The target is the cyclic nucleotide-binding domain-containing protein from unclassified Chloroflexota.

Target sequence: MDNLAESLKQVPLLGALSTEQLQMLARLATIKNFGKGKKIIQQGEPGAGLFVILDGTVEVTVKPNPTASEIKITTLSQGDFFGEMALIDGFPRSATITALSETRVVELGRWVFLDAMRREPSIGVALVPILTRRIRELEQYRHQHQAEYTAS

The starting binder is a 68-residue minibinder.

Starting binder sequence: MTEAEIFASLSPEEQVAVRQMREIAFIDFVVEEAPDIDDDDLKEGAEIARKMRELNKDIIEDIIRRHQ

The two are predicted to dock like this:
């Protein structure tokens, strides 16, 4: 249990949380196992939660459009995480995550996370500065890329 | 069309607006769940959410109109 809280602390979104807040979330998290070749997240599916790799490796792939071949983006291993933004926005996943080996993960589900925030509102309050920063970064990204992406 | 398909059909500018609106909705959720917490970061977040909602208003209304 204590190492699950330490695993969660490594996730940037959760980095501002106190030890007590992280331990509360760790008690609600579950450990899951995926065999080689199993998809943990499929591109386009609604976000289900945050995952932190305890051991094993996964491959991150993307189809740029429905007819394209999958493109390998990177691999992730012990201590890495994915699905962080699913906790906040529930947004359709932008990539597929597939186990390359037998893989153990900590999963913190979106609905469990939201329920924890209802019971302990200080968790949500601690996240607000991170969210306002991301809102501003998205605005900067829009201005940087608008001229590059409007030619279609 | 699914939610994923609709989002994929949007321009980059429209996609940013949609992402921002979802993060703003999360901030609104935090404000609703913490009515008695007097916190400067929460107040700032609420004000940013208000401003960005107004800036995105026309873009979001147009997206909704196109998909009715």
């Amino acid at each position: 249990m204590d190492n699950l809280a330490e695993s969660l602390k490594q996730v940037p979104l959760l980095g501002a949380l106190s030890t007590e807040q992280l331990q509360m979330l760790a008690r609600l998290a579950t450990i899951k196992n995926f065999g080689k070749g199993k998809k943990i997240i499929q591109q386009g599916e609604p976000g289900a939660g945050l995952f932190v790799i305890l051991d094993g490796t996964v491959e991150v792939t993307v189809k740029p459009n429905p007819t394209a071949s999958e493109i390998k983006i990177t691999t992730l291993s012990q201590g890495d995480f994915f699905g962080e933004m699913a906790l906040i926005d529930g947004f359709p996943r932008s990539a597929t995550i597939t186990a390359l080996s037998e893989t153990r993960v900590v999963e913190l589900g979106r609905w469990v996370f939201l329920d924890a925030m209802r019971r302990e509102p200080s968790i949500g309050v601690a996240l607000v500065p991170i969210l306002t920063r991301r809102i501003r970064e998205l605005e900067q990204y829009r201005h940087q890329h608008q001229a590059e992406y409007t030619a279609s | 069309m699914t939610e994923a398909e609709i989002f994929a059909s949007l321009s980059p500018e429209e996609q940013v607006a949609v992402r921002q609106m979802r993060e703003i909705a999360f901030i609104d959720f935090v404000v609703e769940e913490a009515p008695d917490i007097d916190d400067d970061d929460l107040k700032e977040g609420a004000e940013i959410a208000r401003k960005m909602r107004e800036l995105n208003k026309d873009i979001i209304e147009d997206i909704i109109r196109r998909h009715q």

All structures here were computed, and every statement about binding is a prediction drawn from a score of the modelled interface, not a measurement.

Our model suggested that Ala34Gly hindered recognition of the target relative to the starting design, which served as the first current lead. Residue 34 lies in the loop between the binder's second and third helices. Its alanine methyl group made only slight contact with the target's Pro121 and Val125, and glycine, having no side chain, made no lasting contact at all. Glycine also gives a loop more freedom to move, so the loss may reflect both the missing methyl and a less settled loop. The lead kept Ala34.

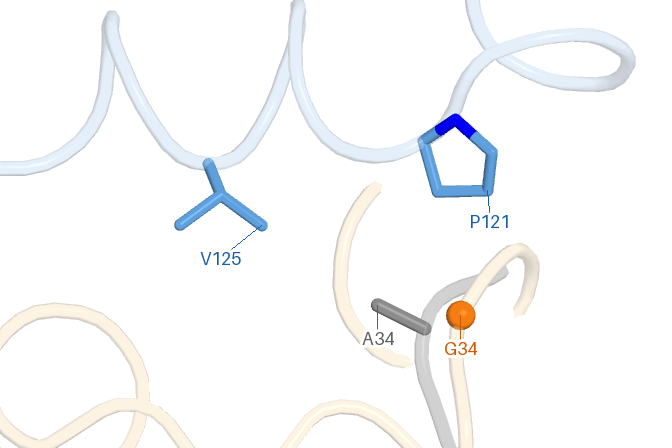
Close-up of Ala34Gly with the target's Pro121 and Val125; the old side chain is gray, the new one orange and the target's residues blue. Throughout, dashed lines are the polar contacts of just the one model drawn; the description keeps to bonds found in a majority of the models.

In this model, Gln20Arg appeared to leave the binder worse at binding the target than the current lead. Gln20 sits on helix 2, where its side chain hydrogen-bonded to the backbone of the target's Ile135 and to Glu139 and Arg142, while also lying against Ile135 and Leu138. Arginine kept only faint contact with Ile135 and Leu138, and none of the hydrogen bonds remained. Nearby, the binder's Glu13 lost its contact with the target's Arg142, and Val16 lost Leu138 and Arg142. A likely reason is that the longer, positively charged side chain could not replace glutamine's hydrogen bonds. Gln20 was retained.

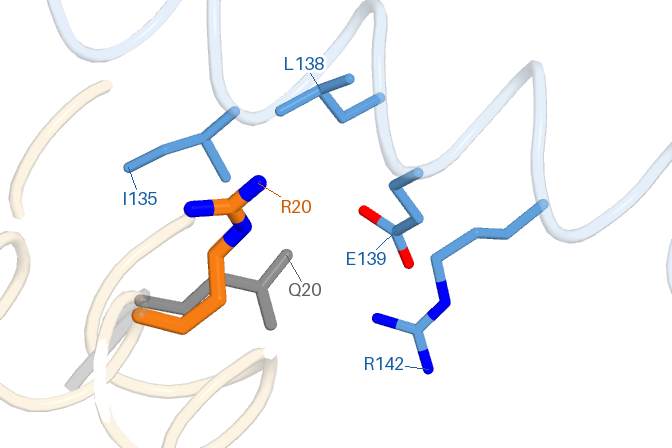
Close-up of Gln20Arg with the target's Ile135, Leu138, Glu139 and Arg142.

In the Ala34Ile variant, predicted recognition of the target was poorer than in the current lead. This candidate returned to the loop position, now with a larger side chain. Isoleucine rested more firmly on the target's Pro121 than alanine had, but its neighbour in the loop, the binder's Ile37, lost its contact with the target's Val125. The added bulk may therefore have gained one greasy contact at the expense of another. The lead again kept alanine.

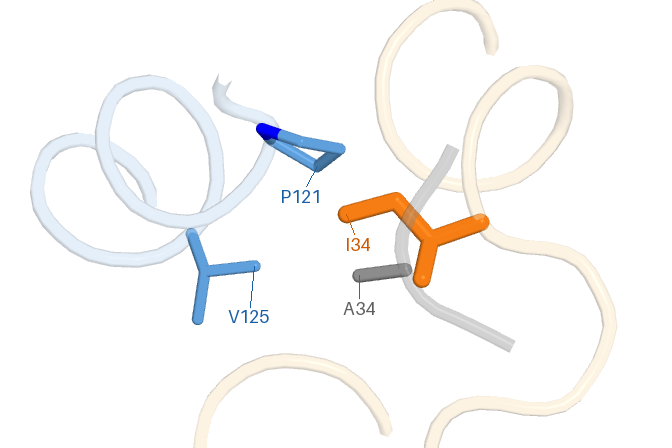
Close-up of Ala34Ile with the target's Pro121 and Val125.

The verdict on Glu33Tyr was unchanged predicted binding relative to the current lead. Residue 33 is near the end of helix 2, and its glutamate lay against the target's Arg118. Tyrosine gave up that contact and brushed only lightly against the target's Pro121. One weak contact was in effect exchanged for another, which may be why nothing was gained, even though tyrosine is large and aromatic. The mutation was not carried forward.

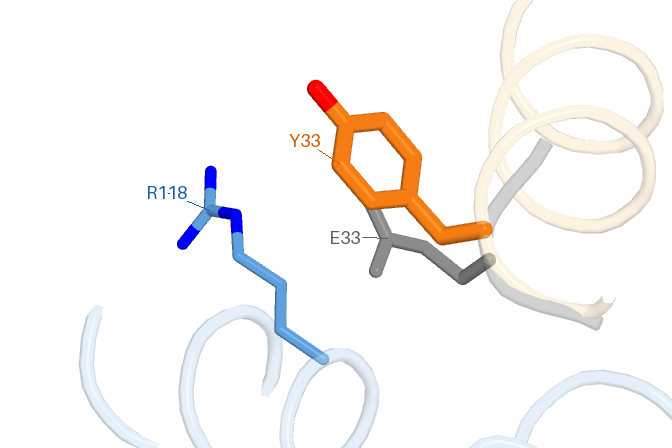
Close-up of Glu33Tyr with the target's Arg118.

It would seem that Ile59Leu left predicted affinity for the target where it was in the current lead. Residue 59 is on helix 3, at the margin of the interface, where isoleucine only grazed the target's Arg142. Leucine did the same. The two side chains are equally hydrophobic and nearly identical in size, so a neutral result is unsurprising. The binder's Glu3 picked up a contact with the target's Pro92, without any visible benefit. Ile59 stayed in the lead.

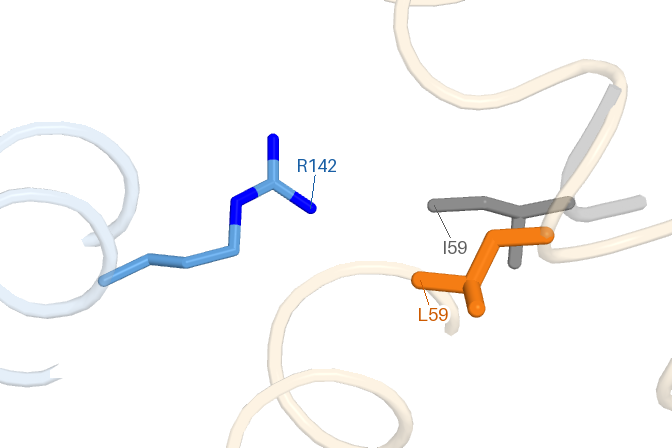
Close-up of Ile59Leu with the target's Arg142.

Our model suggested that Val18Trp did not affect recognition of the target compared with the current lead. Val18, on helix 2, lay against Phe91, a target loop residue. Tryptophan, far larger and aromatic, touched that same phenylalanine and no other target residue. With no new partner to meet, the extra surface probably had little to contribute. The lead went forward with valine here.

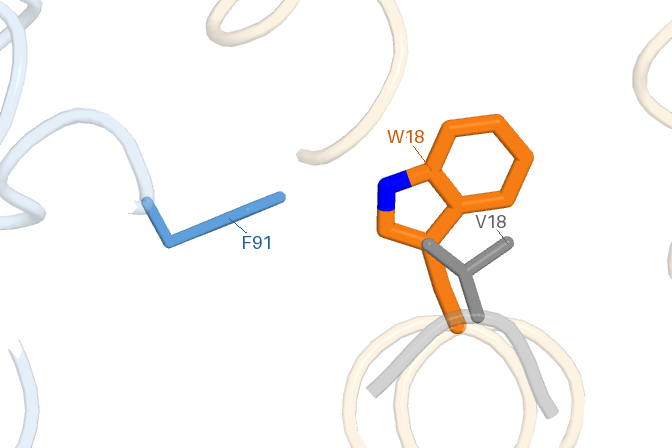
Close-up of Val18Trp with the target's Phe91.

The next candidate combined Val16Ala, Glu23Pro and Phe26Gln, all on helix 2. In this model, the three together appeared to leave the binder far worse at binding the target than the current lead. Before the change, Val16 contacted the target's Leu138, Tyr141 and Arg142; Glu23 lay against Ile135; and Phe26 filled a hydrophobic patch formed by Ile88, Phe113, Met117, Leu127 and Leu131. The model could not place the altered binder reliably, so its new contacts cannot be read. Proline within a helix disturbs the helical backbone, which may have contributed, but the trial does not separate the three mutations. None was kept.

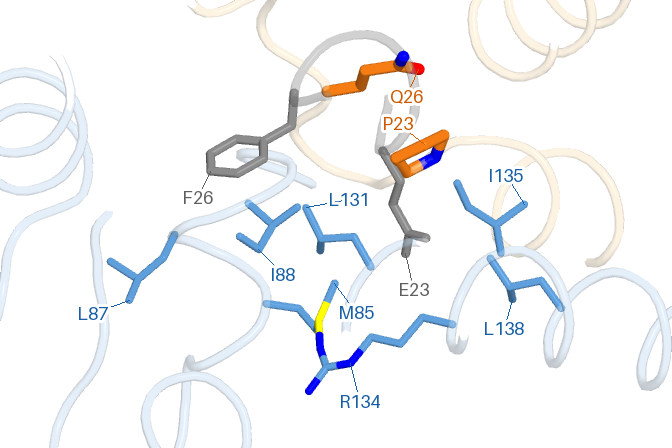
Close-up of Phe26Gln and Glu23Pro, with the variant laid onto the earlier design's pose, near the target's Met85, Leu87, Ile88, Leu131, Arg134, Ile135 and Leu138.

In the Ile48Lys variant, predicted recognition of the target was poorer than in the current lead. Ile48, on helix 3, lay against the target's Thr132. Lysine preserved that contact but brought a positive charge close to the target's Arg136, which is also positive. Repulsion between these like charges is the probable cause. Isoleucine remained in the lead.

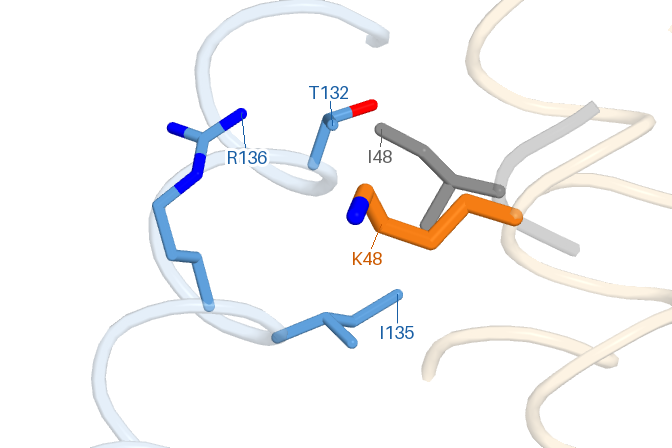
Close-up of Ile48Lys with the target's Thr132, Ile135 and Arg136.

The verdict on Arg22Tyr was unchanged predicted binding relative to the current lead. Arg22, on helix 2, rested against the target's Asp89 and Phe91, and tyrosine met the same two residues. Arginine brings a positive charge and tyrosine an aromatic ring, yet each can lie against an acidic residue beside a phenylalanine. This site seems to tolerate either. The mutation was not adopted.

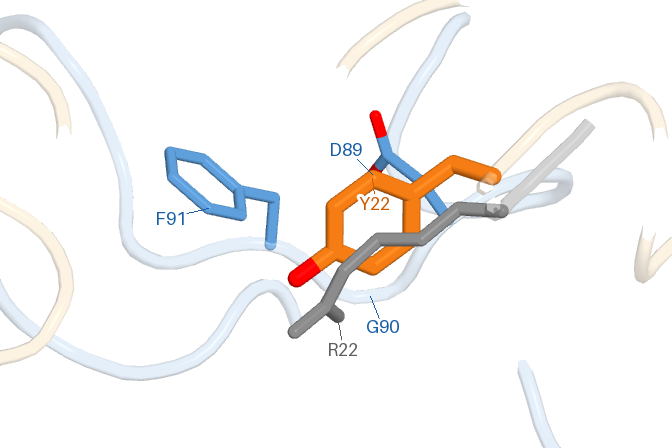
Close-up of Arg22Tyr with the target's Asp89, Gly90 and Phe91.

It would seem that Val16Ile left predicted affinity for the target higher than in the current lead. Residue 16, on helix 2, faces the target's Leu138, Tyr141 and Arg142, and isoleucine touched the same three residues as valine. Isoleucine carries one more carbon, so it may simply fill this hydrophobic spot more fully. The binder's Glu3 also gained contact with the target's Pro92, although the same gain had accompanied the neutral Ile59Leu and so is a weak explanation. Ile16 was carried forward in the new lead.

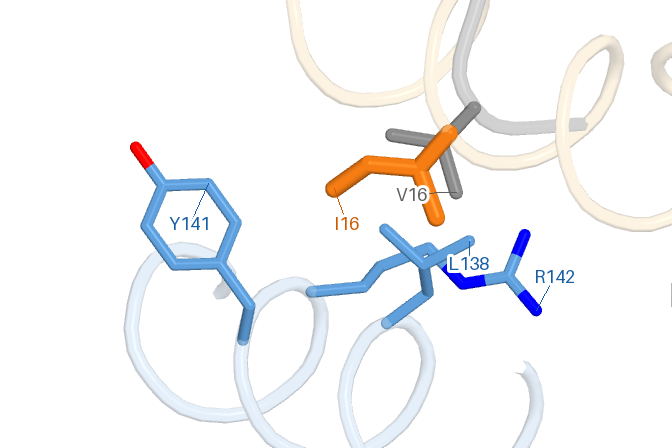
Close-up of Val16Ile with the target's Leu138, Tyr141 and Arg142.

Our model suggested that Ala17Trp strongly hindered recognition of the target compared with the current lead, which now carried Ile16. Ala17 is on helix 2 and only skimmed the target's Arg142. Tryptophan made fuller contact with that arginine, but three other binder residues lost ground: Glu13 and Ile16 each lost Arg142, and Glu3 lost Pro92. The large ring probably crowded out neighbours that had shared the same arginine. Ala17 was kept.

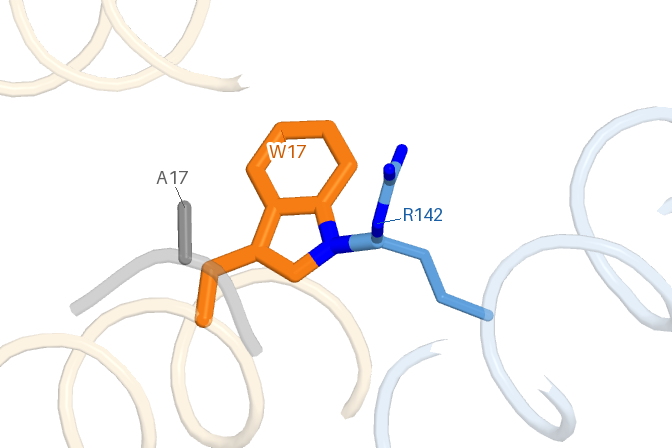
Close-up of Ala17Trp with the target's Arg142.

In this model, Ile59Ala appeared to leave the binder worse at binding the target than the current lead. This was the helix 3 position where leucine had made no difference. Alanine is much shorter, and the light contact with the target's Arg142 disappeared. Even a marginal hydrophobic contact may therefore be worth having, provided the side chain is long enough to reach. The lead retained isoleucine.

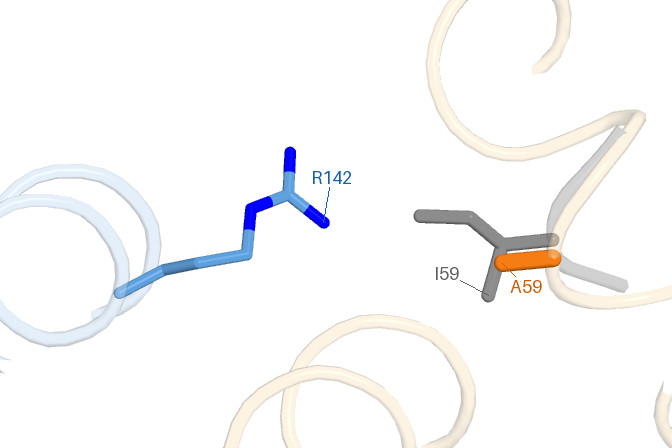
Close-up of Ile59Ala with the target's Arg142.

Another candidate joined Ile16Phe and Arg22Ile on helix 2 with Ala34Gln in the loop. In this triple variant, predicted recognition of the target was far poorer than in the current lead. Previously, Ile16 touched the target's Leu138, Tyr141 and Arg142; Arg22 lay on Asp89 and Phe91 and hydrogen-bonded through its side chain to the backbone of Asp89; and Ala34 lightly touched Pro121 and Val125. No dependable placement emerged for the variant, so the contacts do not explain the drop. Glycine and isoleucine had each been unfavorable at position 34, which makes glutamine there a suspect, but the blame cannot be divided. All three mutations were dropped.

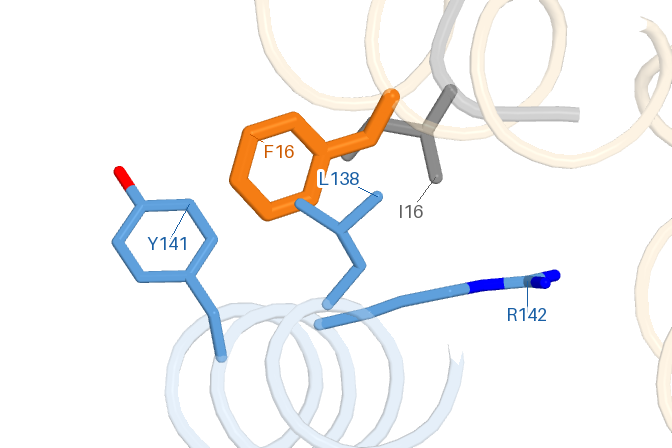
Close-up of Ile16Phe with the target's Leu138, Tyr141 and Arg142.

The verdict on Phe7Gln was unchanged predicted binding relative to the current lead. Phe7, on helix 1, lay against the target's Phe91, whereas the polar glutamine found no steady partner. The binder's Met52, on helix 3, also lost its contact with the target's Ile135. That these losses cost nothing suggests that the Phe7 contact added little to the predicted binding. The lead kept phenylalanine.

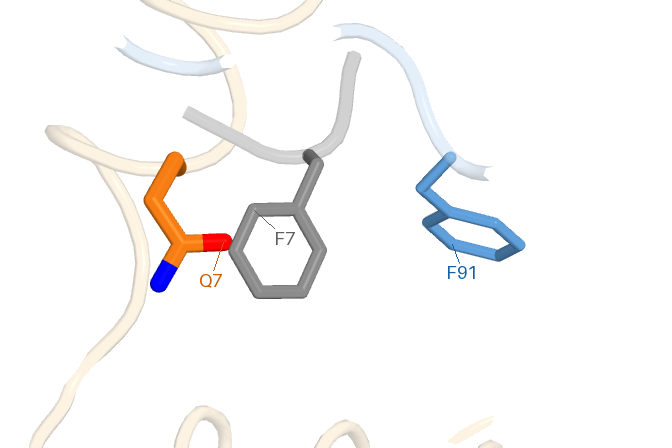
Close-up of Phe7Gln with the target's Phe91.

It would seem that Glu33Ile left predicted affinity for the target higher than in the current lead. This was the helix 2 position where tyrosine had been neutral. Glutamate had touched only the target's Arg118; isoleucine lay against Met117, Arg118 and Pro121 together. A compact hydrophobic side chain probably suits the methionine and proline better than a charged one, and it kept the arginine contact that tyrosine had lost. Ile33 joined Ile16 in the new lead.

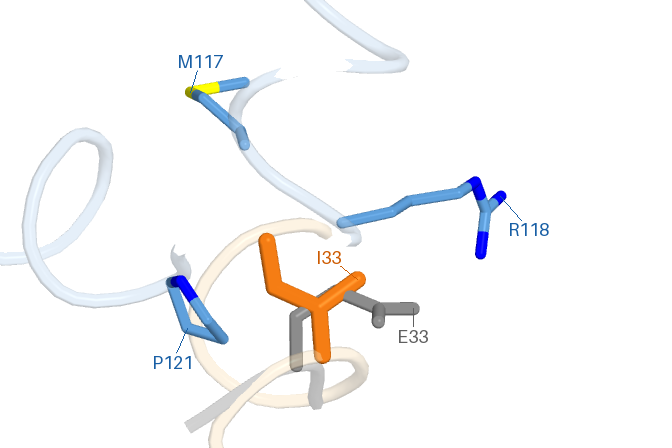
Close-up of Glu33Ile with the target's Met117, Arg118 and Pro121.

A further candidate combined Glu23Leu on helix 2 with Asp41Tyr and Ile48Val on helix 3. Our model suggested that the three together enhanced recognition of the target over the current lead. Glu23 had touched the target's Ile135, and leucine reached both Ile135 and Arg134. At position 41, tyrosine met the same Pro129 as aspartate had, and at position 48, valine met the same Thr132 as isoleucine. The only new contact came from Leu23, whose hydrophobic side chain should suit Ile135, but the mutations were never separated, so none can be credited alone. All three were carried forward.

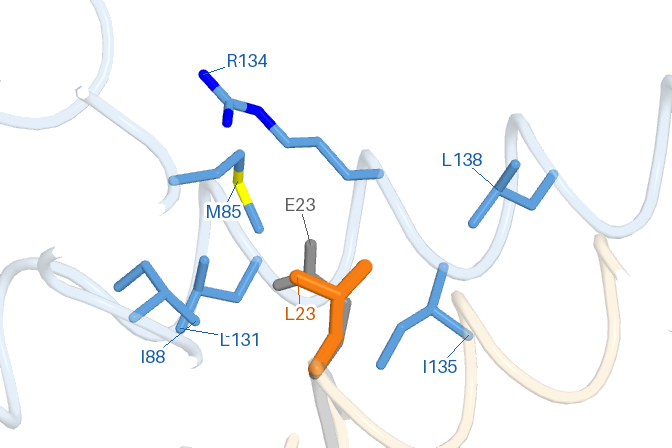
Close-up of Glu23Leu with the target's Met85, Ile88, Leu131, Arg134, Ile135 and Leu138.

In this model, Arg19Met appeared to leave the binder no better or worse at binding the target than the current lead. Arg19, on helix 2, lay against the target's Leu138, and methionine did likewise. Both side chains are long and flexible enough to cover a leucine, which may explain the tie. The binder's Glu3 gained contact with the target's Pro92, again without apparent benefit. Arg19 was kept.

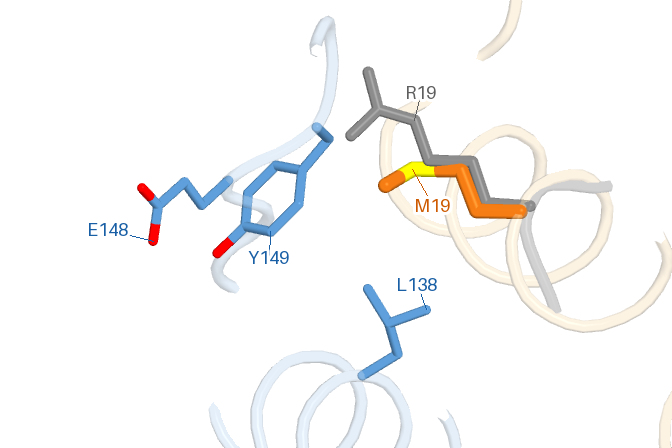
Close-up of Arg19Met with the target's Leu138, Glu148 and Tyr149.

The best design overall was therefore the lead carrying Val16Ile, Glu33Ile, Glu23Leu, Asp41Tyr and Ile48Val, and it was predicted to bind far better than the starting design.

Final binder sequence: MTEAEIFASLSPEEQIAVRQMRLIAFIDFVVEIAPDIDDDYLKEGAEVARKMRELNKDIIEDIIRRHQ

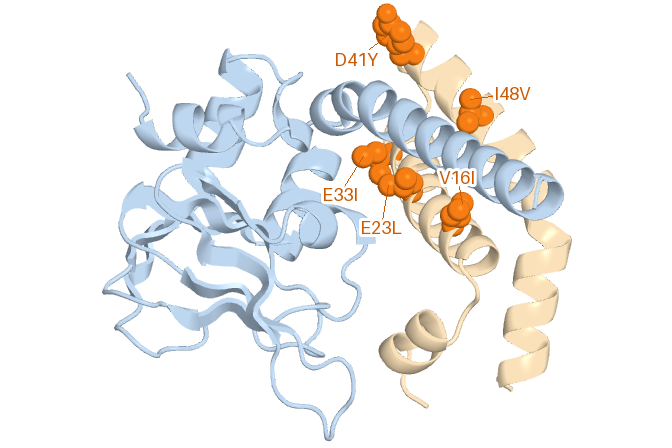
The whole final complex, with the target in pale blue, the binder in pale orange and the side chains that differ from the start as orange spheres.

The predictions favor a binder whose second helix presents a mostly hydrophobic face to this target. Position 16 wants a branched aliphatic side chain against the target's Leu138, Tyr141 and Arg142, with isoleucine ahead of valine; alanine and phenylalanine appeared there only in combinations that failed badly. Position 33 favors isoleucine, which covers Met117, Arg118 and Pro121, over glutamate or tyrosine. Phe26 occupies the most hydrophobic patch, and keeping it is prudent, although its replacement was tried only alongside other changes. Leucine at 23, tyrosine at 41 and valine at 48 are favored as a set, with their separate shares unknown.

Polar contacts matter where they are specific. Gln20 is best preserved for its hydrogen bonds to Ile135, Glu139 and Arg142. In the final model, Glu44 forms a salt bridge with the target's Arg136 and Asn56 hydrogen-bonds to Arg142; neither was tested, but both are reasonable to keep.

Size needs care at the edges. Position 34 favors alanine over glycine or isoleucine, position 17 should stay small, and position 59 needs a side chain as long as isoleucine or leucine. Positions 7, 18, 19 and 22 tolerated the single changes tried, so they offer room for other design needs more than a route to stronger predicted binding. The predictions advise against placing positive charge near Arg136, bulk beside Arg142 at position 17, and proline within helix 2, the last with the caution that it was never tested alone.